Q: The target is a DUF222 domain-containing protein from Pseudonocardiaceae.
Target sequence: MGFGERARRVRNGRLAHGRRVAALCSCVRMYHPIGHRATLSFLEELAGPYQQHEMALLRALKALEASRTAWREEVAAYADSRVKQKQLGRRVPADGGPPSGRMGGHWYASTPDVSRRAALHALKLWELEPGAEDEEVRSLVRSCIATGGRLTEEQLRTASNRPEFRWPMTLVASAAGAVRA
Starting binder, a 75-residue minibinder: SLKELAEAILKNVQEVIDDDDKDDDDDQFPFLHVYDQAEEIERRTDDEETKEIAREIMRKARRALPIIRRRMARR

This is the structural model for those sequences.
């Protein structure tokens, strides 16, 4: 069952509200650009308490749909660009690599501010999780949160040097990239 | 208010638990997310009634998690 059919269930006013919330969660399983947990909680930040209010639930779905549509448009644009470059005998441009996946660490949006807020939201949740942590990585994540994604070139270089922490470093890059946009 | 939010969450949780048709390929209610929300509500509120509602949410979500995990992990 696809994203569109689950979105129709969210909009189905004949379903009990808890069932409609479950349908939203199914949509998030199919598209969760900053992770399942972070996506669900960020939708509450964007749309309000969707557990409580029908209008907040509908706003949350619309926000998720808008991001998914933007993501799919970027994928399609990249594919078209690849075809055109191959027809001209060229390699794909280095700075125009493929867009991230459906859990690629970047919230696609029409404004960079929403993308930045999503990345920072996910970083805040990552920081709360217990686990084997590296003080340098945690310090960098805290700096990213505190500055709203405004990092120095040296901080960004440090982020790229830690492949074992790819997820939080991808979120850092997403937030920093949104600031420059 | 936090009390109204907790009441809404509890109502939603109970509706999903009581659904007789939930064995089909139904949408998966986000019990883990809701558990985390209830934990936060209990921590933030000074109202004992709201704390009890949050605790009830957490109890129901915890009991439901194995069922949700099993459905998500189908072979």
């Amino acid at each position: 069952m696809g994203f569109g059919e689950r979105a129709r269930r969210v909009r189905n006013g004949r379903l009990a509200h808890g069932r409609r919330v479950a349908a939203l969660c199914s949509c998030v399983r199919m598209y969760h650009p900053i992770g399942h947990r972070a996506t669900l909680s960020f939708l509450e930040e964007l749309a309000g308490p969707y557990q409580q209010h029908e209008m907040a639930l509908l706003r949350a779905l619309k926000a998720l749909e808008a991001s998914r549509t933007a993501w799919r448009e970027e994928v399609a644009a990249y594919a078209d660009s690849r075809v055109k470059q191959k027809q001209l005998g060229r390699r794909v441009p280095a700075d125009g690599g493929p867009p991230s996946g459906r859990m690629g660490g970047h919230w696609y949006a029409s404004t960079p501010d929403v993308s930045r807020r999503a990345a920072l939201h996910a970083l805040k949740l990552w920081e709360l999780e217990p686990g084997a942590e590296d003080e340098e990585v945690r310090s960098l994540v805290r700096s990213c949160i505190a500055t709203g994604g405004r990092l120095t070139e040296e901080q960004l270089r440090t982020a790229s040097n830690r492949p074992e922490f790819r997820w939080p470093m991808t979120l850092v890059a997403s937030a920093a990239g949104a600031v420059r946009a | 208010s936090l009390k109204e939010l907790a009441e809404a969450i509890l109502k939603n949780v109970q509706e999903v638990i009581d659904d007789d048709d939930k064995d089909d390929d139904d949408d998966q209610f986000p019990f883990l997310h809701v558990y985390d929300q209830a934990e936060e509500i209990e921590r933030r509120t000074d109202d004992e009634e709201t704390k009890e509602i949050a605790r009830e949410i957490m109890r129901k979500a915890r009991r439901a998690l194995p069922i949700i995990r099993r459905r998500m992990a189908r072979r």
Everything said here about structure or binding is a model's prediction, not a laboratory measurement. Each trial alters the template, the best design so far. In the first, binder Asp27, on helix 2, forms salt bridges with target Arg6 and Arg9, packs against Ala22 and Ala23, and hydrogen-bonds to Ser26. Would Asp27Tyr strengthen how the binder grips the target?

A: No, the predicted grip becomes far weaker, and the template stays as it was. The model no longer settles on a docked arrangement, so Tyr27 has no contacts to read. The likely reason is charge: tyrosine is neutral and cannot replace aspartate's salt bridges to two arginines.

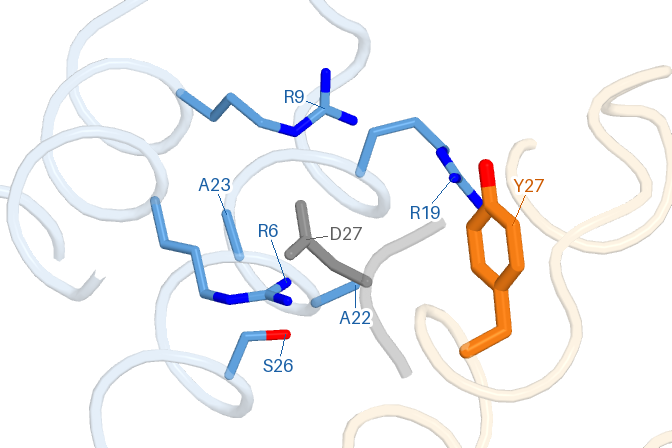
Asp27Tyr, with the old side chain in gray, the new one in orange, and target Arg6, Arg9, Arg19, Ala22, Ala23 and Ser26 in blue. Dashes in these pictures mark polar contacts in a single prediction; the discussion ignores those that don't recur across predictions.

Q: Binder Glu4, near the start of helix 1, only grazes target Gln52. Would Glu4Trp be a step backward for this binder?

A: No, more like standing still: predicted binding is about the same, and the template is kept. Trp4 also does no more than graze Gln52. A large aromatic side chain probably adds little where it finds so little to touch.

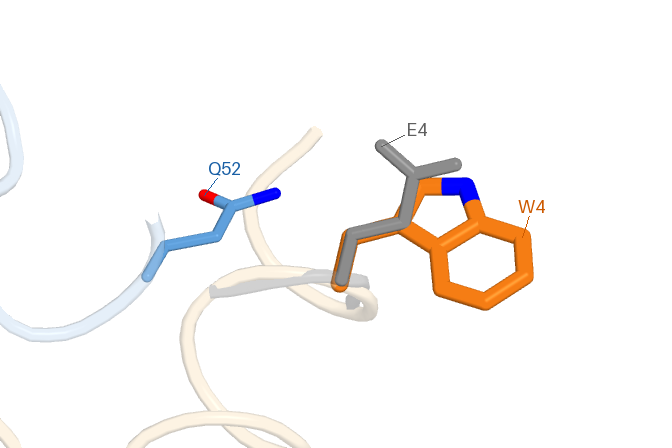
Glu4Trp, shown with target Gln52.

Q: The next trial makes two replacements, Asn12Phe on helix 1 and Gln28Leu on helix 2. Asn12 packs on target His17 and Gly18 and hydrogen-bonds to Gln51 and to the backbone of Gly18 and Gln51. Gln28 lightly touches Ala22, Cys25, Ser26 and Arg29. True or false: the pair strengthens binding to the target.

A: False; predicted binding is far weaker, and neither replacement is kept. The docked arrangement is lost. Phenylalanine cannot form the side-chain hydrogen bonds that Asn12 makes, which may be much of the problem, but the trial cannot separate the two changes.

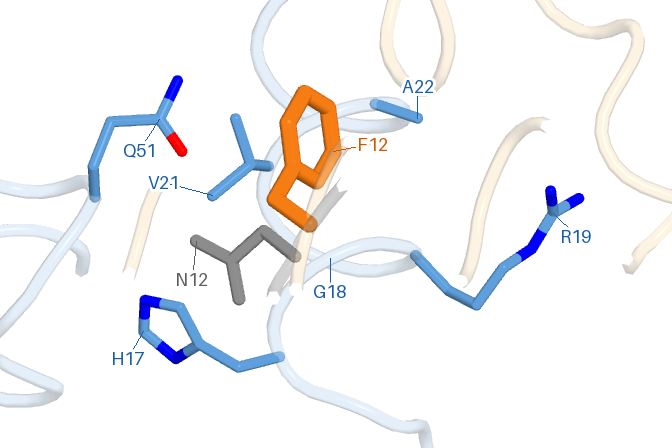
Asn12Phe, shown with target His17, Gly18, Arg19, Val21, Ala22 and Gln51.

Q: Binder Leu5, on helix 1, makes light contact with target Pro49, Gln51 and Gln52. Which better describes the Leu5Ala variant: a stronger binder than the template, or a weaker one?

A: A weaker one, by prediction, so Leu5 stays. Ala5 keeps only a faint touch on Gln52. Elsewhere, binder Glu15 now packs on Ala16 and Gln28 hydrogen-bonds to Arg29, while His33 loses its hydrogen bond to Glu44. Alanine is probably too small to replace leucine's greasy bulk.

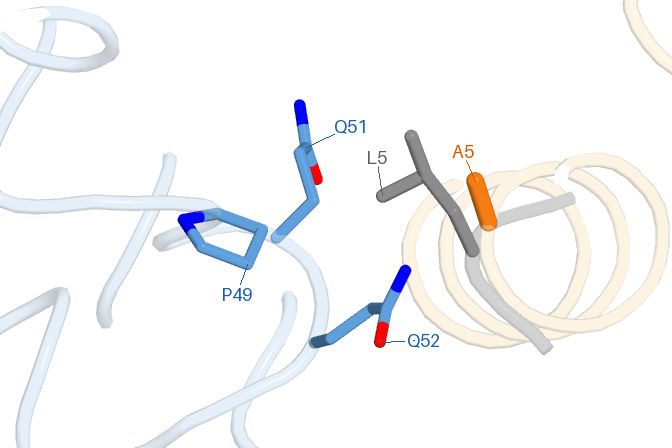
Leu5Ala, shown with target Pro49, Gln51 and Gln52.

Q: Asn12 returns with a smaller substitute, Asn12Ser, alongside His33Val on helix 2. In the template, Asn12 has the contacts already described, while His33 packs on target Leu40 and Ser41 and hydrogen-bonds to Glu44 and Tyr50. Would this pair strengthen the binder's grip?

A: No, the grip is predicted to be far weaker, and the template is unchanged. No dependable docked arrangement remains. Valine cannot hydrogen-bond through its side chain as His33 does, and serine is shorter than asparagine. Either loss could matter; the trial doesn't say which.

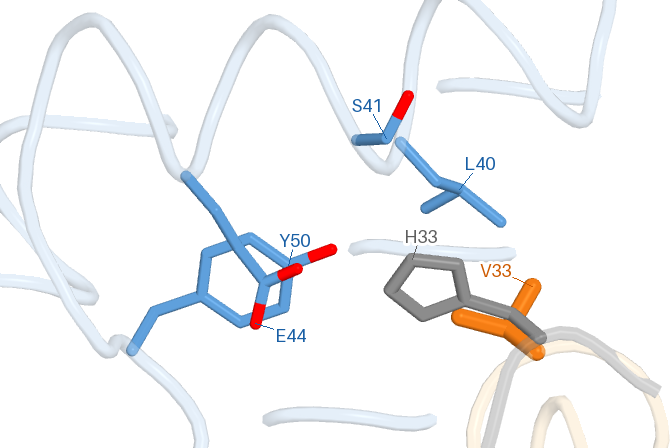
His33Val, shown with target Leu40, Ser41, Glu44 and Tyr50.

Q: Two helix 1 positions change together: Leu5Asn and Ala8Gln. Leu5 lightly touches target Pro49, Gln51 and Gln52, and Ala8 packs on Gln52. Would the pair be a step backward?

A: Yes, a large one: predicted binding worsens greatly, and neither change is kept. The model finds no docking it can trust. Both newcomers are polar, and Gln8 is also much bulkier than alanine, so lost greasy contact or crowding might be to blame. The two effects cannot be told apart.

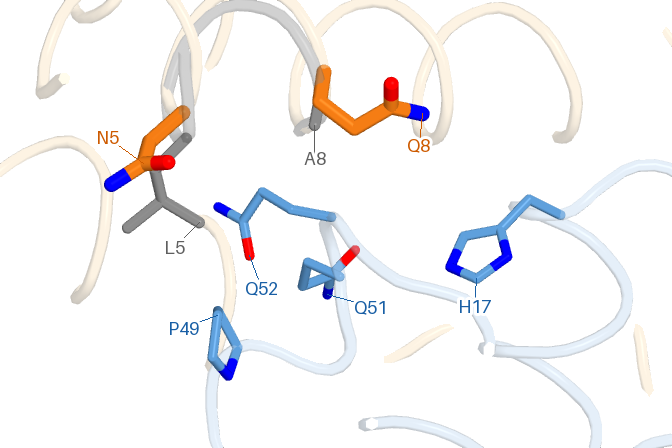
Leu5Asn and Ala8Gln, shown with target His17, Pro49, Gln51 and Gln52.

Q: Leu5 is now replaced on its own, by a small polar residue. True or false: Leu5Ser strengthens binding to the target.

A: False; binding is predicted to get weaker, and Leu5 remains. Ser5 does gain a hydrogen bond to target Gln52, but that evidently doesn't make up for what goes. As with alanine, the likely loss is leucine's size and greasiness.

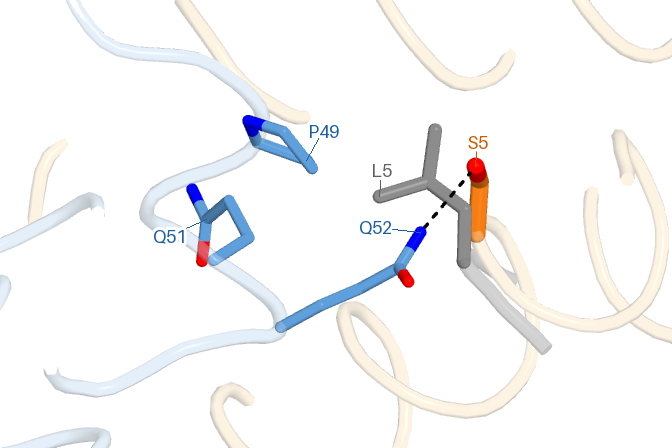
Leu5Ser, shown with target Pro49, Gln51 and Gln52.

Q: Binder Ile9, on helix 1, packs on target Gln51. Which better describes the Ile9Gln variant: a stronger binder than the template, or a weaker one?

A: A much weaker one, according to the prediction, so Ile9 stays. The docked arrangement disappears. Glutamine is not a small residue, so the trouble is more likely its polarity: this spot seems to need a greasy side chain, even though its partner on the target is polar.

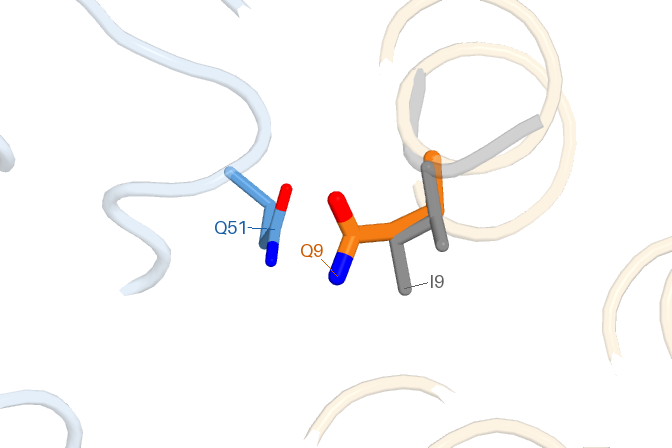
Ile9Gln, shown with target Gln51.

Q: His33Val appears again, this time with Glu4Asp. Glu4 only grazes target Gln52, and His33 has its packing on Leu40 and Ser41 and its hydrogen bonds to Glu44 and Tyr50. Would the pair strengthen the binder's hold?

A: No, the hold is predicted to be far weaker, and the template stands. Again no reliable docking emerges. Since position 4 accepted tryptophan without harm, suspicion falls on the loss of His33's polar contacts. It remains a suspicion, because neither Glu4Asp nor His33Val has been tried alone.

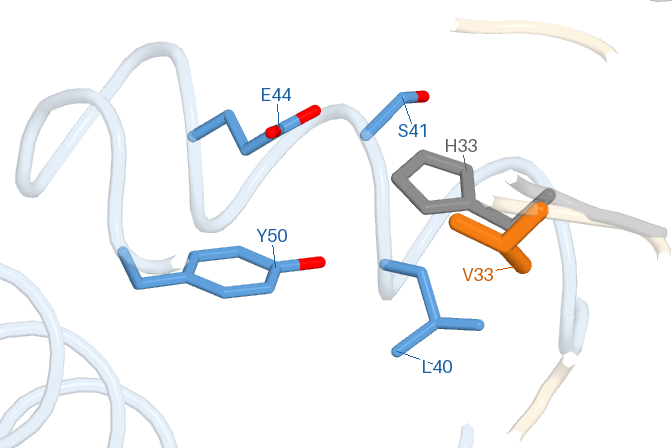
His33Val, shown with target Leu40, Ser41, Glu44 and Tyr50.

Q: Glu4Ala is paired with Glu15Gln, both on helix 1. Glu4 barely reaches target Gln52, while the side chain of Glu15 hydrogen-bonds to the backbone of Gly18. Would these be a step backward?

A: No, a step forward: binding is predicted to improve, and both replacements are carried into the template. Ala4 still only grazes Gln52. Gln15 keeps the hydrogen bond to the backbone of Gly18 and now packs on Ala16 as well. That added contact may help, but the trial doesn't isolate either change.

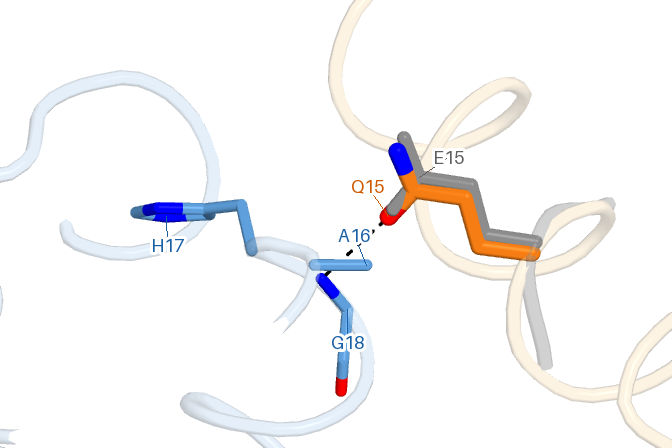
Glu15Gln, shown with target Ala16, His17 and Gly18.

Q: Binder Asp23 sits in the loop between the helices and has no steady contact with the target. True or false: Asp23Gln strengthens binding.

A: False; predicted binding is essentially unchanged, and Asp23 is kept. Gln23 manages a light touch on target Arg19. A contact that faint probably carries little weight.

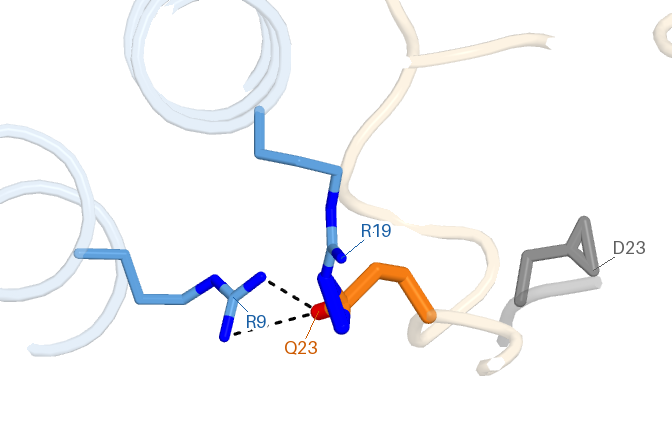
Asp23Gln, shown with target Arg9 and Arg19.

Q: Further along helix 2, binder Asp36 forms a salt bridge with target Arg37. Which better describes the Asp36Asn variant: a stronger binder than the template, or a weaker one?

A: Neither; it is predicted to bind about equally well, and the template keeps Asp36. Asn36, being neutral, gives up the salt bridge and only brushes Arg37. Binder Gln28 gains a hydrogen bond to Ser26 through its backbone, which may offset some of the loss.

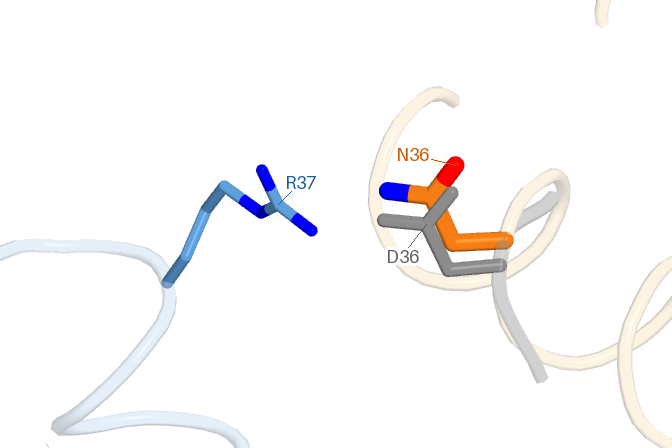
Asp36Asn, shown with target Arg37.

Q: Asp20Pro, in the loop, is combined with Asp25Ala, on helix 2. Asp20 has no steady contact with the target, and Asp25 lightly touches Arg6. Would this pair strengthen the grip?

A: No, the grip is predicted to be far weaker, and both aspartates stay. The docking is no longer dependable. The contacts alone don't explain so large a drop. Proline can disturb the backbone, and alanine removes a negative charge near Arg6, but which matters more is unknown.

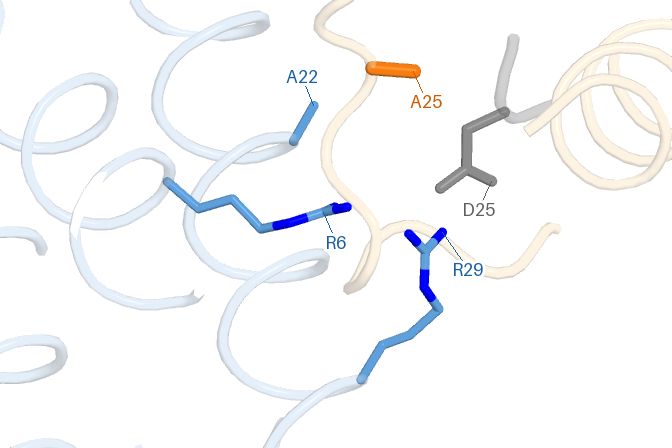
Asp25Ala, shown with target Arg6, Ala22 and Arg29.

Q: Asp23Gln comes back together with Asp19Ser, both in the loop. Asp19 packs on target Arg19 and forms a salt bridge with it; Asp23 has no steady contact. Would the pair be a step backward?

A: No, predicted binding stays roughly level, and the template is unchanged. Ser19 barely meets Arg19, and Gln23 finds no steady partner. Other acidic residues remain on this face of the binder, so losing one negative charge may be tolerable here.

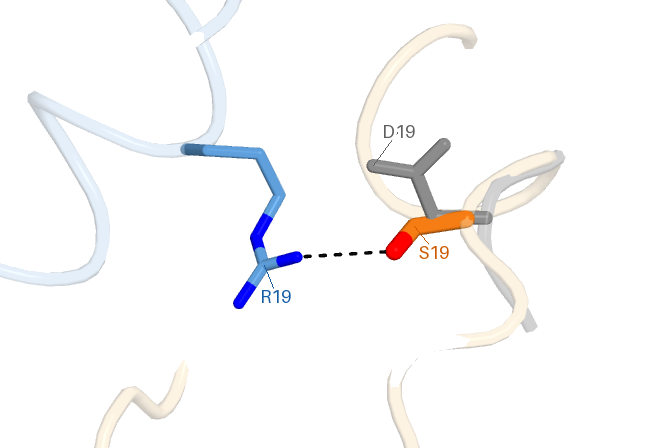
Asp19Ser, shown with target Arg19.

Q: Position 4, now alanine, still only skims target Gln52. True or false: Ala4Tyr strengthens binding to the target.

A: False; the prediction is essentially the same, and Ala4 stays. Tyr4 skims Gln52 just as lightly. As with tryptophan, size and aromaticity seem to bring nothing at this edge.

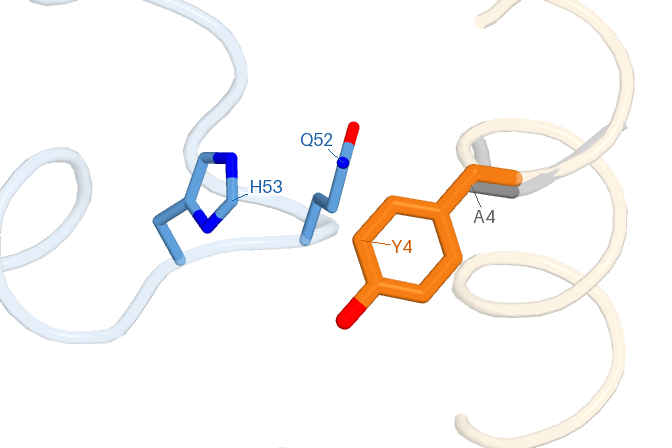
Ala4Tyr, shown with target Gln52 and His53.

Q: Binder Phe29, on helix 2, packs on target Gly18, Val21 and Ala22. Which better describes the Phe29Met variant: a stronger binder than the template, or a weaker one?

A: A stronger one, by prediction, and Met29 joins the template. The whole binder shifts on the target, and Met29 now packs on Arg29 and His36. Leu5 gains packing on Gln52, Gln15 on Gly18, and Pro30 on Ala22; Asn12 loses packing on His17, Val16 on Gly18, and Pro30 on Val21. Methionine's flexible, greasy side chain may suit the new setting, but with so much moving, the gain can't be tied to one contact.

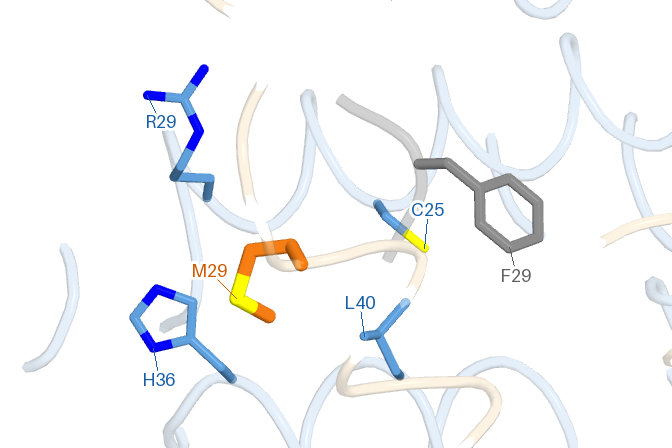
Phe29Met, shown with target Cys25, Arg29, His36 and Leu40.

Q: Next door, binder Pro30 packs on target Ala22 and Cys25. Would Pro30Phe strengthen how the binder grips the target?

A: Yes, the predicted grip strengthens, and Phe30 is carried forward. It packs on Val21 and Ala22. Nearby, Val16 gains packing on Gly18 and Arg19, and Gln15 adds a hydrogen bond to the backbone of His17 while losing its packing on Gly18. A large aromatic side chain probably covers this greasy patch better than proline does.

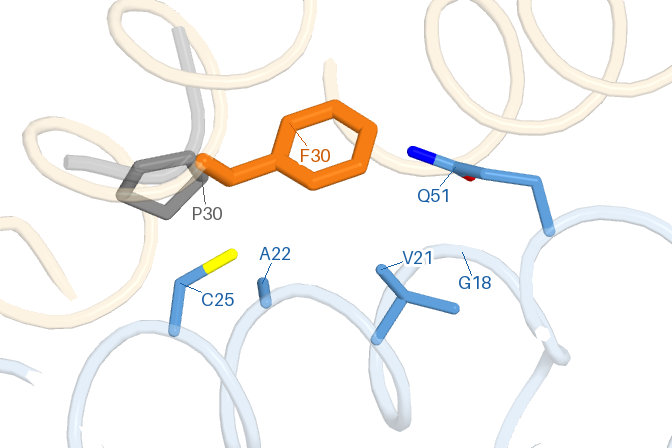
Pro30Phe, shown with target Gly18, Val21, Ala22, Cys25 and Gln51.

Q: The same position is tried with a charged residue. Phe30 now packs on target Val21 and Ala22. Would Phe30Lys be a step backward?

A: Yes, binding is predicted to worsen greatly, and Phe30 stays. No trustworthy docking is left. Lysine's positive charge is a poor match for the greasy patch that phenylalanine covers.

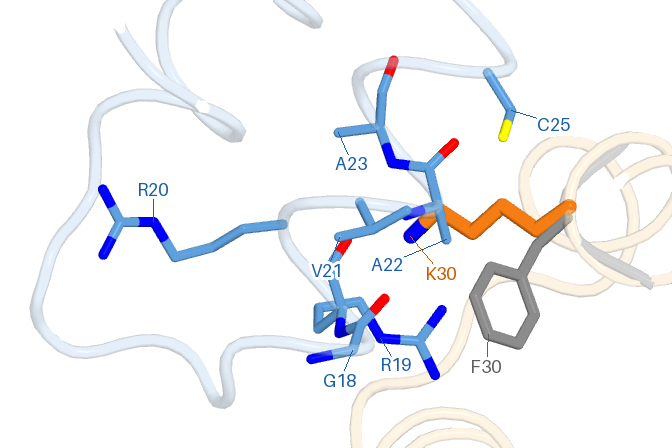
Phe30Lys, shown with target Gly18, Arg19, Arg20, Val21, Ala22, Ala23 and Cys25.

Q: Which design is best overall, and what does this target want from a binder?

A: The best is the template as it now stands, carrying Glu4Ala, Glu15Gln, Phe29Met and Pro30Phe. It is predicted to bind far better than the starting design.
Final sequence: SLKALAEAILKNVQQVIDDDDKDDDDDQMFFLHVYDQAEEIERRTDDEETKEIAREIMRKARRALPIIRRRMARR

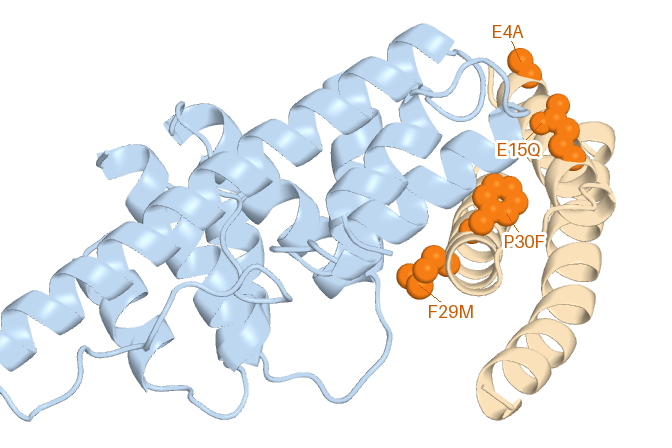
The whole final complex, with the target in pale blue, the binder in pale orange, and the side chains that differ from the start as orange spheres.

The predictions favor a binder that meets three kinds of surface. Against the target's arginines, they favor acids on helix 2. Asp27 is the clearest case, since tyrosine there costs a great deal. Not every acid counts equally: Asp36 tolerates asparagine, and Asp19 tolerates serine when Asp23 is also changed.

Against Val21 and Ala22, they favor a large aromatic side chain at position 30, not a charged one. Methionine is favored over phenylalanine at position 29, though that change also shifts the pose.

Along the loop containing Gln51 and Gln52, they favor greasy side chains at positions 5 and 9: leucine over alanine or serine, and isoleucine over glutamine. Position 4 is permissive and offers little to gain.

Asn12 and His33 are best left alone, though with some doubt, because each was changed only in company. The same caution covers Ala8, the Asp20 and Asp25 pair, and the benefit of Gln15. What to avoid, then, is giving up Asp27's charge, putting polar residues at positions 5 or 9, or placing a positive charge at position 30.